The target is UPF0102 protein CVT93_04115, from unclassified Bacteroidota.

Target sequence: MMQRSDRGETGRIGEREAERFLHKEGLKTLDKNWRAGHREIDLIMEGVDGIHFVEVRTLRVPNIHEPFESITRKKQMLLMSAARAYLASRRLYNEAIFDIVSVVLNGDKAEIQYFPDAFSPDW

Starting antibody Fv (heavy chain H: and light chain L:, each numbered sequentially; unprefixed residues are the target's): VH: EVQLVESGGGVVQPGRSLRLSCAASEFDSNSGFSHWVRQAPGKGLEWVALILNLGSIQYYADSVKGRFTISRDNSKNTLYLQMNSLRAEDTAVYYCARLQHMKGRIISGMYVWGQGTTVTVSS VL: EIVMTQSPAFMSATPGDKVNISCKASQDIDELLNWYQQKPGEAAIFIIQEASVLLPGISPRFSGSGYGTDFTLTINNIESEDAAYYFCLQGYYLPYTFGGGTKVEIK

Predicted structure:
């Protein structure tokens, strides 16, 4: 299997695992892999508390990068900008909540680490 | 903020075992990685092991692999380090450490540290 | 395993000095380099995240820079309370590894 397709498959597996986990948490999928300019939103989920904009990070043992539970401020700003665009385009006024899901893969096992409300918009 | 308290240190002979505990002050299902770090007298810091929050994935430094076992009991909010076949070079202060998750913020990595517990291995 | 090399191992500084501590990684670790401060008899304190991000409650006299393999911790206008050991840590690949440390003494 080509190197490029292996990396794409890993990310796709991680996003599927994250979505499945979030469904069990009571969230419903609105969109996946939504794009605005240079930034993609991995998962957009509806909850009773608002709309969750989810960044999914997939790591495979032993290539575990700290701090994988957080993202740079620059990336946070891009995600928040994308979320604002999404809400405007759908004419939605819901609370925007930003989550991180870390999916750690070890062979056939996956362990999910869910960080709801991981960072807040400054707007 | 969560506070971490280590216990279980002591003076033991080579070849014996000890079990260290690290109790968290509050229930926290989103601890990310939990780590043990040690520091031999007059020496620098050495990373020892980590465990993910569900406990299915662990990783060890080569110096302790096969002798030490990291584990956790999430119902007690407690991290453990079982140390078997202890050697003089295992003499150190042992710290537990983890990330801090707050509403709207994650400080990832080894942000929260306990005060340490001392293990002395001598005849 | 990624080897982290700190220099100098020891330095003495005068209050008001600007101090630089170097940390070099044996391979490219992007910006995934953290800095810790440790005073005698205490646990370490996380001061700089991901090469350059100052943590809450840490004096703005501390700053960090670097990317790839070469990293620097800078203490501007050093004060007597800054006397401590300083450690770098790579969080790029397991096993995570600390540098050997730099002892900073004042006067």
């Amino acid at each position: 299997m080509m190197q490029r397709s292996d990396r794409g498959e890993t990310g796709r597996i991680g996003e599927r695992e994250a979505e499945r986990f979030l469904h069990k948490e009571g969230l419903k999928t609105l969109d996946k892999n939504w794009r605005a300019g240079h930034r993609e939103i991995d998962l957009i989920m509806e909850g009773v508390d608002g709309i969750h904009f989810v960044e999914v990070r997939t790591l495979r043992v032993p290539n575990i990068h700290e701090p994988f539970e957080s993202i740079t401020r620059k990336k946070q700003m891009l995600l928040m900008s994308a979320a604002r665009a999404y809400l405007a385009s759908r004419r939605l006024y819901n609370e925007a909540i930003f989550d991180i899901v870390s999916v750690v893969l070890n062979g056939d096992k996956a362990e999910i680490q869910y960080f709801p409300d991981a960072f807040s918009p400054d707007w | 903020e969560v506070q971490l308290v280590e216990s279980g240190g002591g003076v033991v002979q080579p070849g014996r075992s000890l079990r260290l505990s690290c109790a968290a002050s509050e229930f926290d299902s989103n601890s990310g990685f939990s780590h043990w770090v040690r520091q031999a007298p007059g020496k620098g810091l050495e990373w020892v092991a980590l465990i993910l929050n569900l406990g299915s994935i662990q990783y060890y430094a080569d110096s302790v692999k096969g002798r030490f076992t990291i584990s956790r009991d999430n119902s007690k909010n407690t991290l453990y380090l079982q140390m078997n076949s202890l050697r003089a070079e295992d003499t150190a202060v042992y710290y537990c450490a983890r990330l801090q998750h707050m509403k709207g913020r994650i400080i990832s990595g080894m942000y929260v540290w306990g005060q340490g517990t001392t293990v002395t291995v001598s005849s | 395993e990624i080897v982290m090399t700190q220099s100098p191992a020891f330095m003495s500084a005068t209050p008001g000095d600007k101090v630089n501590i170097s940390c070099k990684a044996s391979q490219d670790i992007d910006e995934l380099l953290n800095w810790y401060q440790q005073k005698p008899g205490e646990a370490a304190i996380f001061i700089i995240q991901e090469a350059s991000v100052l943590l809450p409650g840490i004096s703005p006299r501390f700053s960090g820079s670097g990317y790839g393999t070469d990293f620097t911790l800078t203490i501007n206008n050093i004060e007597s309370e800054d006397a401590a050991y300083y450690f770098c840590l790579q969080g790029y690949y397991l096993p995570y590894t600390f540098g050997g440390g730099t002892k900073v003494e004042i006067k």

All structures and effects on binding described here were predicted by computer, not measured.

The first mutant, H:G32→H/H:L52→I, was predicted to bind far worse than the starting design, which remained the template. The histidine lay against Q113 but lost glycine's backbone hydrogen bond to it, while the isoleucine met F68 in place of V104, E111 and Q113. The antibody shifted, and H:N30 let go of Y114 and F115. Added bulk or altered branching may have spoiled the fit against this target strand.

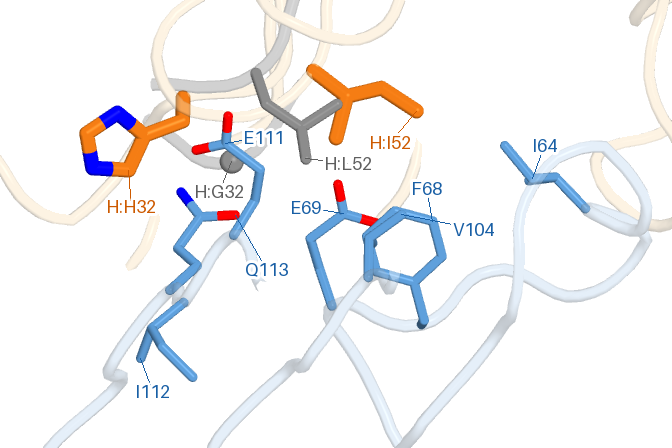
H:G32→H and H:L52→I near F68, V104, E111 and Q113, with old side chains gray, new ones orange and target residues blue. The close-ups each come from a single predicted structure, whose polar contacts are dashed; some don't hold up in repeat predictions, and the text doesn't count them.

H:L54→Y/H:G104→M/L:L94→F also made predicted binding far worse. In the template, H:L54 held E111, H:G104 bonded backbone to backbone with D117, and L:L94 rested on I64. All three swaps added bulk, but the mutant could not be placed reliably on the target, so there were no new contacts to explain the drop.

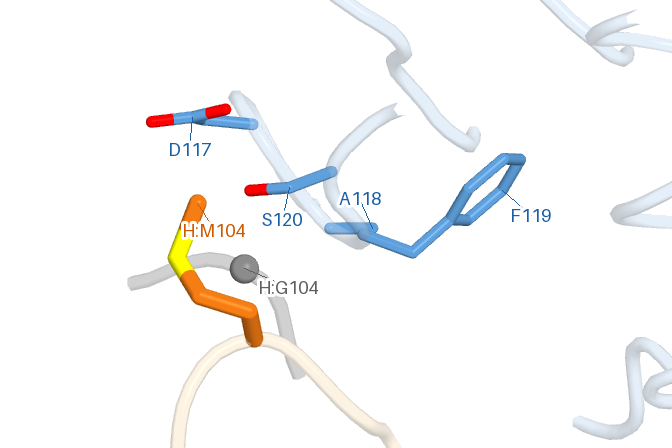
H:G104→M beside target residues D117 through S120.

With H:R105→P/L:L32→D, the antibody was predicted to bind far worse. Proline, which has no backbone NH to donate, lost the arginine's main-chain hydrogen bond with A118, and the neighboring bond from H:G104 to D117 went too. The aspartate still touched H65 but sat close to E69. Disrupted backbone pairing and repulsion between acids were both plausible causes.

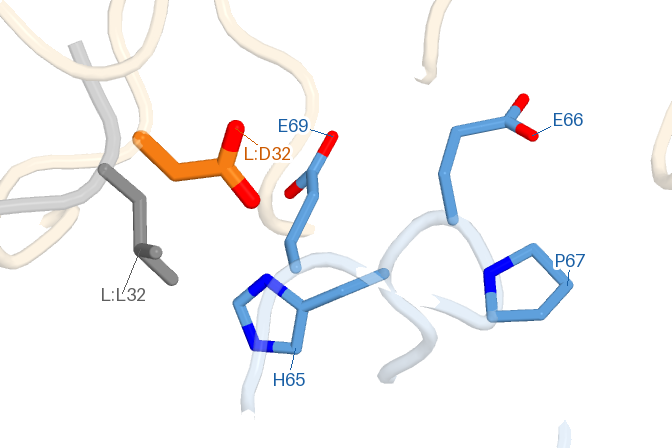
L:L32→D with H65, E66, P67 and E69.

H:N53→G/H:I106→D was predicted to bind worse. The glycine preserved the backbone bond to E111. Isoleucine had covered F115 and A118 and paired with the A118 backbone, whereas aspartate only grazed F115, and contacts from H:N30 and H:R105 were lost as well. Placing a charge on that nonpolar patch looked the likelier problem.

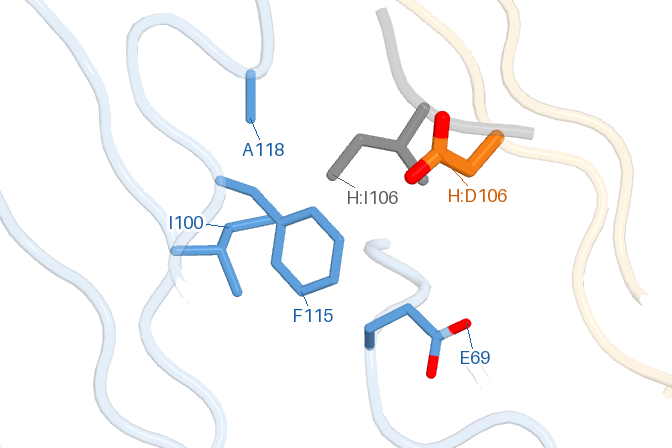
H:I106→D near I100, F115 and A118.

H:F33→L/L:E50→D left predicted binding about the same, and was not kept. The antibody settled differently, with H:L33 against F68 and E69 where phenylalanine had met I64 and E66. The shorter light-chain acid lost a faint contact with S70. New contacts from H:I57 to V61 and H:Y59 to I64 may have offset the hydrogen bonds lost at Q113 and Y114.

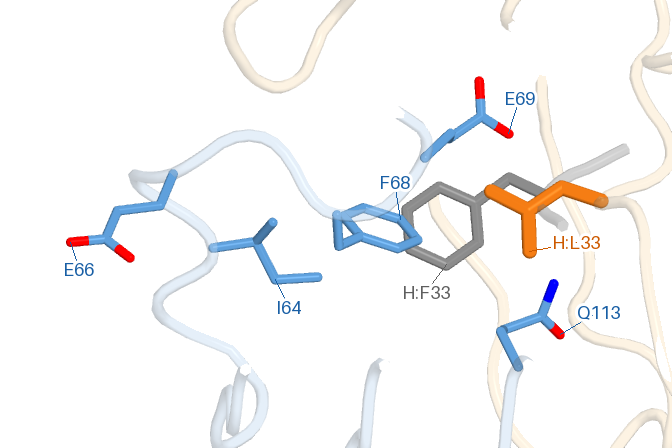
H:F33→L among I64, E66, F68 and E69.

Next came H:L54→V/H:R105→K, which was predicted to bind worse. Valine still leaned on E111, but without leucine's backbone hydrogen bond. Lysine merely brushed D117 and A118, giving up the main-chain pairing with A118. Both swaps were chemically conservative, yet a backbone bond disappeared at each site, which probably outweighed a new contact between H:S108 and E69.

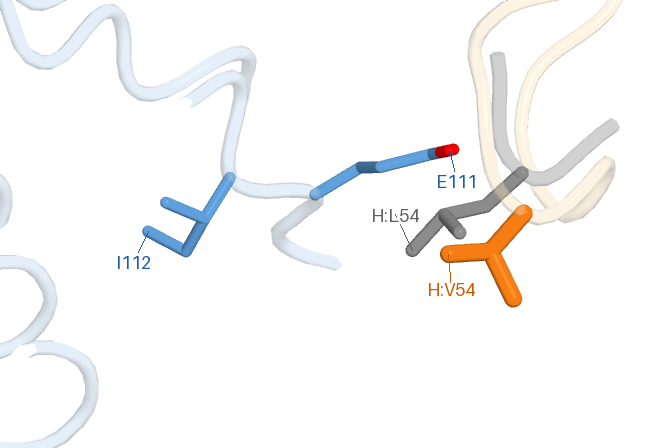
H:L54→V next to E111 and I112.

Predicted binding was far worse for H:L52→H/H:I57→L/H:R105→W. The original H:L52 and H:I57 had shared the nonpolar V104, with H:I57 also reaching N106, and H:R105 had bonded to the A118 backbone. A polar histidine might have suited V104 poorly, but no trustworthy arrangement of the complex emerged, leaving the cause open.

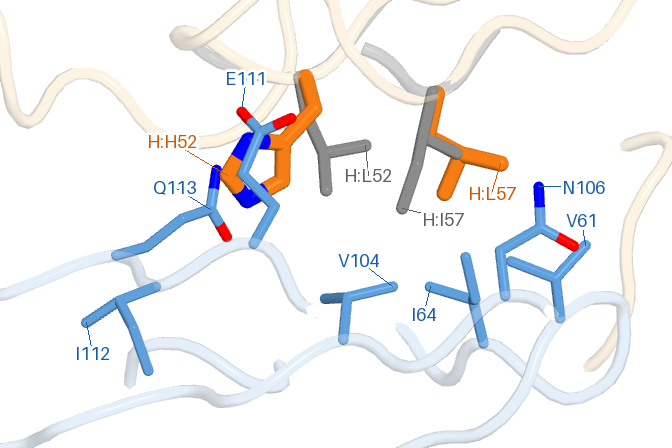
H:L52→H and H:I57→L, overlaid on the template's pose, near V104, N106, E111 and Q113.

H:F33→L/H:S108→F was predicted to bind better and became the template. Serine had only skimmed E66 and P67, while phenylalanine reached E69, S70, I71, I100 and F115. H:L33 again lay on F68 and E69, and as the antibody moved, the light chain gained contacts with P67 and T72. Since H:F33→L had appeared earlier in a neutral mutant, an aromatic ring filling a largely hydrophobic patch was the likelier source of the gain, though it was never tested alone.

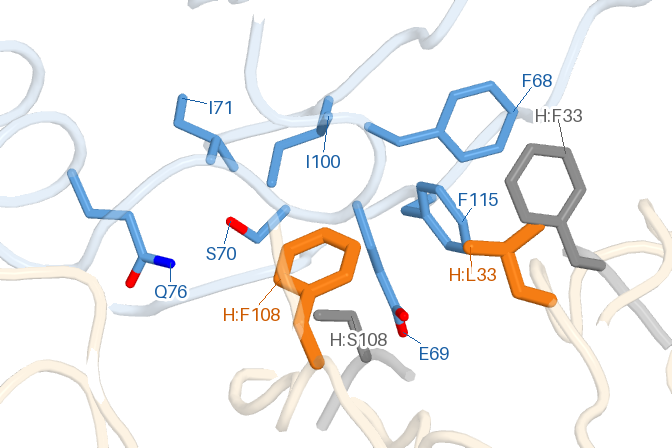
H:S108→F and H:F33→L with F68, E69, I71, I100 and F115.

Against this new template, H:G55→A/H:L99→R/H:F108→M was predicted to bind far worse. Methionine kept E69 and F115 but no longer reached S70, I71 or I100. Arginine stayed on F115, bringing a charge where leucine had been, and alanine lost glycine's marginal contact with E111. H:H101 also came off F115. The pattern suggested poorer hydrophobic packing around that target ring.

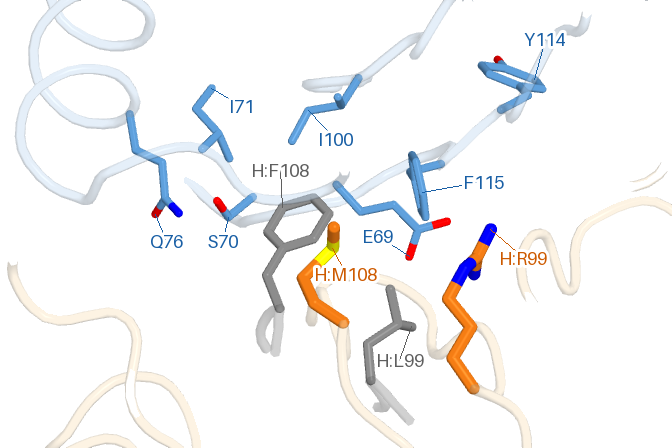
H:F108→M and H:L99→R near E69, I71, I100 and F115.

The mutant H:L33→F/H:M102→K was predicted to bind better, and both swaps were carried forward. The restored phenylalanine touched F68 and E69 just as leucine had, and lysine, like methionine, hardly reached D117. Elsewhere, H:G104 gained a hydrogen bond to S120 while H:N30 lost one to Y114. These contacts did little to explain the gain, although a larger ring surface or a positive charge near D117 could have helped.

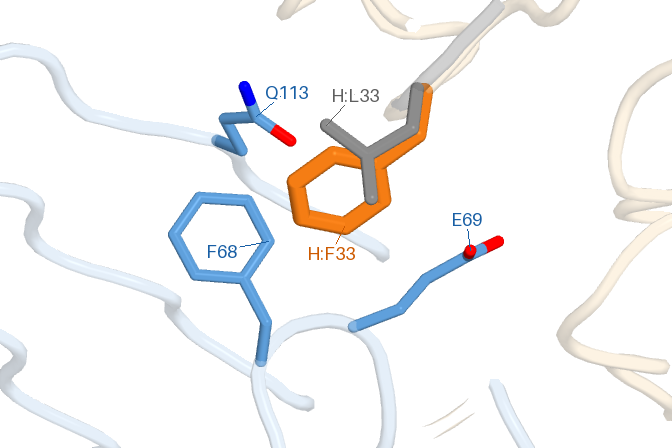
H:L33→F beside F68, E69 and Q113.

For H:G32→R/L:Y92→R/L:L94→W, the prediction was worse binding. H:R32 made fuller contact with Q113, L:R92 formed a salt bridge with E66, and L:W94 lay on E66 and P67 while bonding to the E66 backbone. However, both light-chain positions gave up F68, including a backbone pairing from L:Y92, and H:H35 and H:G109 lost hydrogen bonds to E69. The new interactions apparently did not repay those they displaced.

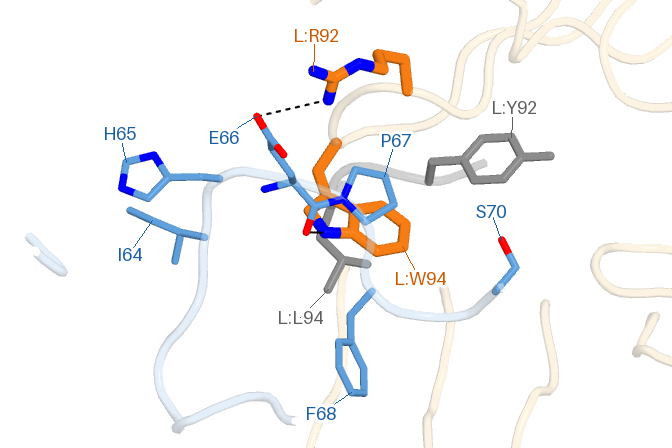
L:Y92→R and L:L94→W along the target stretch from I64 to F68.

H:G104→Y/L:E50→M/L:Y93→T was predicted to bind better and took over as the template. Tyrosine kept glycine's backbone pairing with D117 and traded hydrogen bonds to S120 for packing across D117, F119 and S120. Methionine rested on F68, a natural partner for a nonpolar side chain, where glutamate had met T72 and R73. Threonine exchanged contacts with H65, E66 and P67 for hydrogen bonds to N63 and the P62 backbone. The antibody also shifted, returning H:N30 to Y114 and F115 and H:F33 to I64, so no single swap could take the credit.

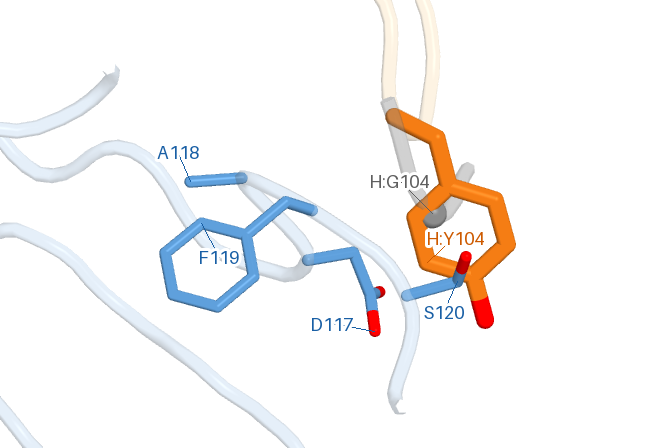
H:G104→Y with D117, A118, F119 and S120.

Predicted binding became far worse with H:Y104→G/H:I106→F. Glycine still bonded to D117, but the packing against F119 and S120 vanished. Phenylalanine covered F115 and A118 as isoleucine had, and even added a backbone bond to A118. Meanwhile H:F33 slid from I64 and H65 to F68 and E69. Either losing the tyrosine or enlarging H:I106 could have unsettled the fit.

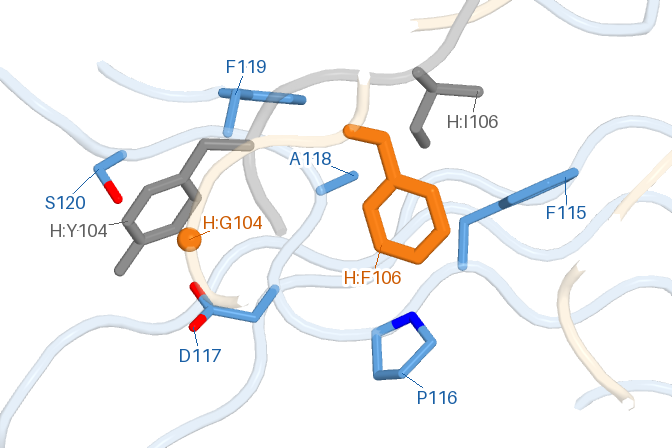
H:Y104→G and H:I106→F along target residues F115 through S120.

H:L99→E/L:D30→T was likewise predicted to bind far worse. Glutamate abandoned leucine's contact with F115 and only grazed Q113, while H:G32 and H:F33 lost backbone bonds to Q113 and E66, respectively. The light-chain swap removed just a glancing contact with M1. An acid in a hydrophobic spot near E66 therefore seemed the more probable cause.

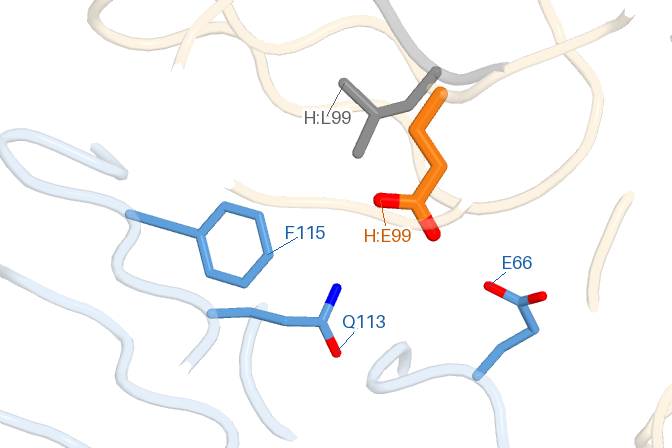
H:L99→E near E66, Q113 and F115.

The mutant H:H101→M/H:I106→Y/H:F108→Y was predicted to bind far worse. All three original side chains had pressed against F115. Afterward H:M101 scarcely reached it, and H:Y106 held only A118. H:Y108 kept F115, met S70 and bonded to the A118 backbone, but lost E66, P67, F68 and I71 as the antibody moved. This snug cluster may have had little room for extra bulk or hydroxyl groups.

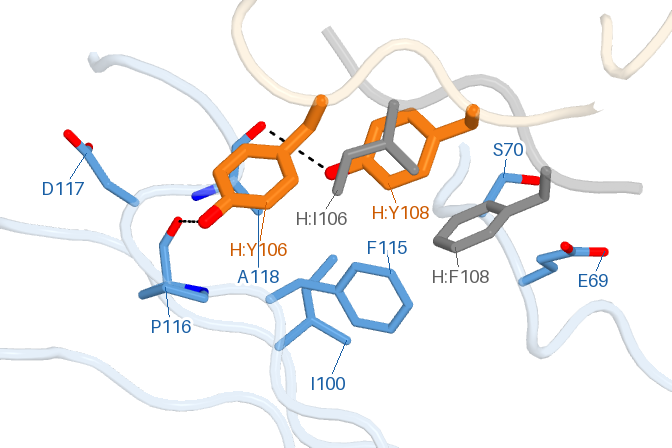
H:I106→Y and H:F108→Y near S70, I100, F115 and A118.

The best design overall carried H:M102→K/H:G104→Y/H:S108→F/L:E50→M/L:Y93→T, with H:F33 back as it began. It was predicted to bind far better than the starting antibody, and its interface was modeled with confidence.

Final sequence: VH: EVQLVESGGGVVQPGRSLRLSCAASEFDSNSGFSHWVRQAPGKGLEWVALILNLGSIQYYADSVKGRFTISRDNSKNTLYLQMNSLRAEDTAVYYCARLQHKKYRIIFGMYVWGQGTTVTVSS VL: EIVMTQSPAFMSATPGDKVNISCKASQDIDELLNWYQQKPGEAAIFIIQMASVLLPGISPRFSGSGYGTDFTLTINNIESEDAAYYFCLQGYTLPYTFGGGTKVEIK

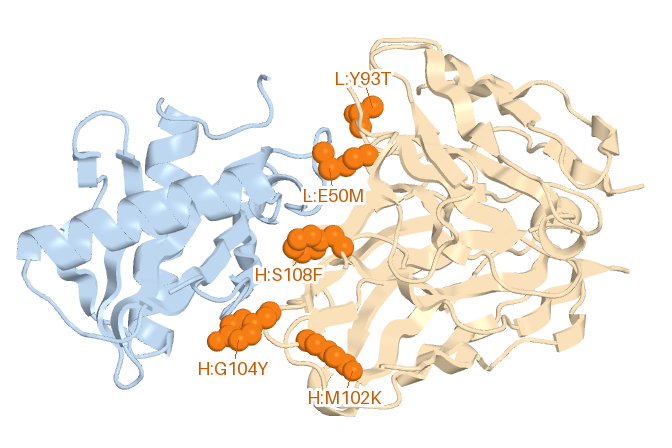
The final complex, with the target pale blue, the antibody pale orange and side chains that differ from the start shown as orange spheres.

Taken together, the predictions favored a largely nonpolar cluster around F115, made of H:L99, H:H101, H:I106 and a phenylalanine at H:108 that also reached F68 and I71. Next to it, they favored a tyrosine at H:104 that paired with the D117 backbone and covered F119 and S120. Along the stretch from P62 to F68, the preferred combination was an aromatic H:F33, a small hydrogen-bonding L:T93, and nonpolar L:L32, L:M50 and L:L94. On the target's strands, the best design kept aliphatic H:L52 and H:I57 over V104, a glycine at H:32 bonded to Q113, and backbone bonds from H:N53, H:L54 and H:S56 to E111.

The predictions disfavored mutants that put charges at H:99 or H:106, an acid at L:32 near E69, bulky residues at H:32 or H:106, or replacements at H:R105 or H:F108. Because every mutant combined several swaps, these preferences remained inferences at any one position. A new salt bridge or hydrogen bond was not enough to improve predicted binding in mutants that gave up too much of the surrounding fit.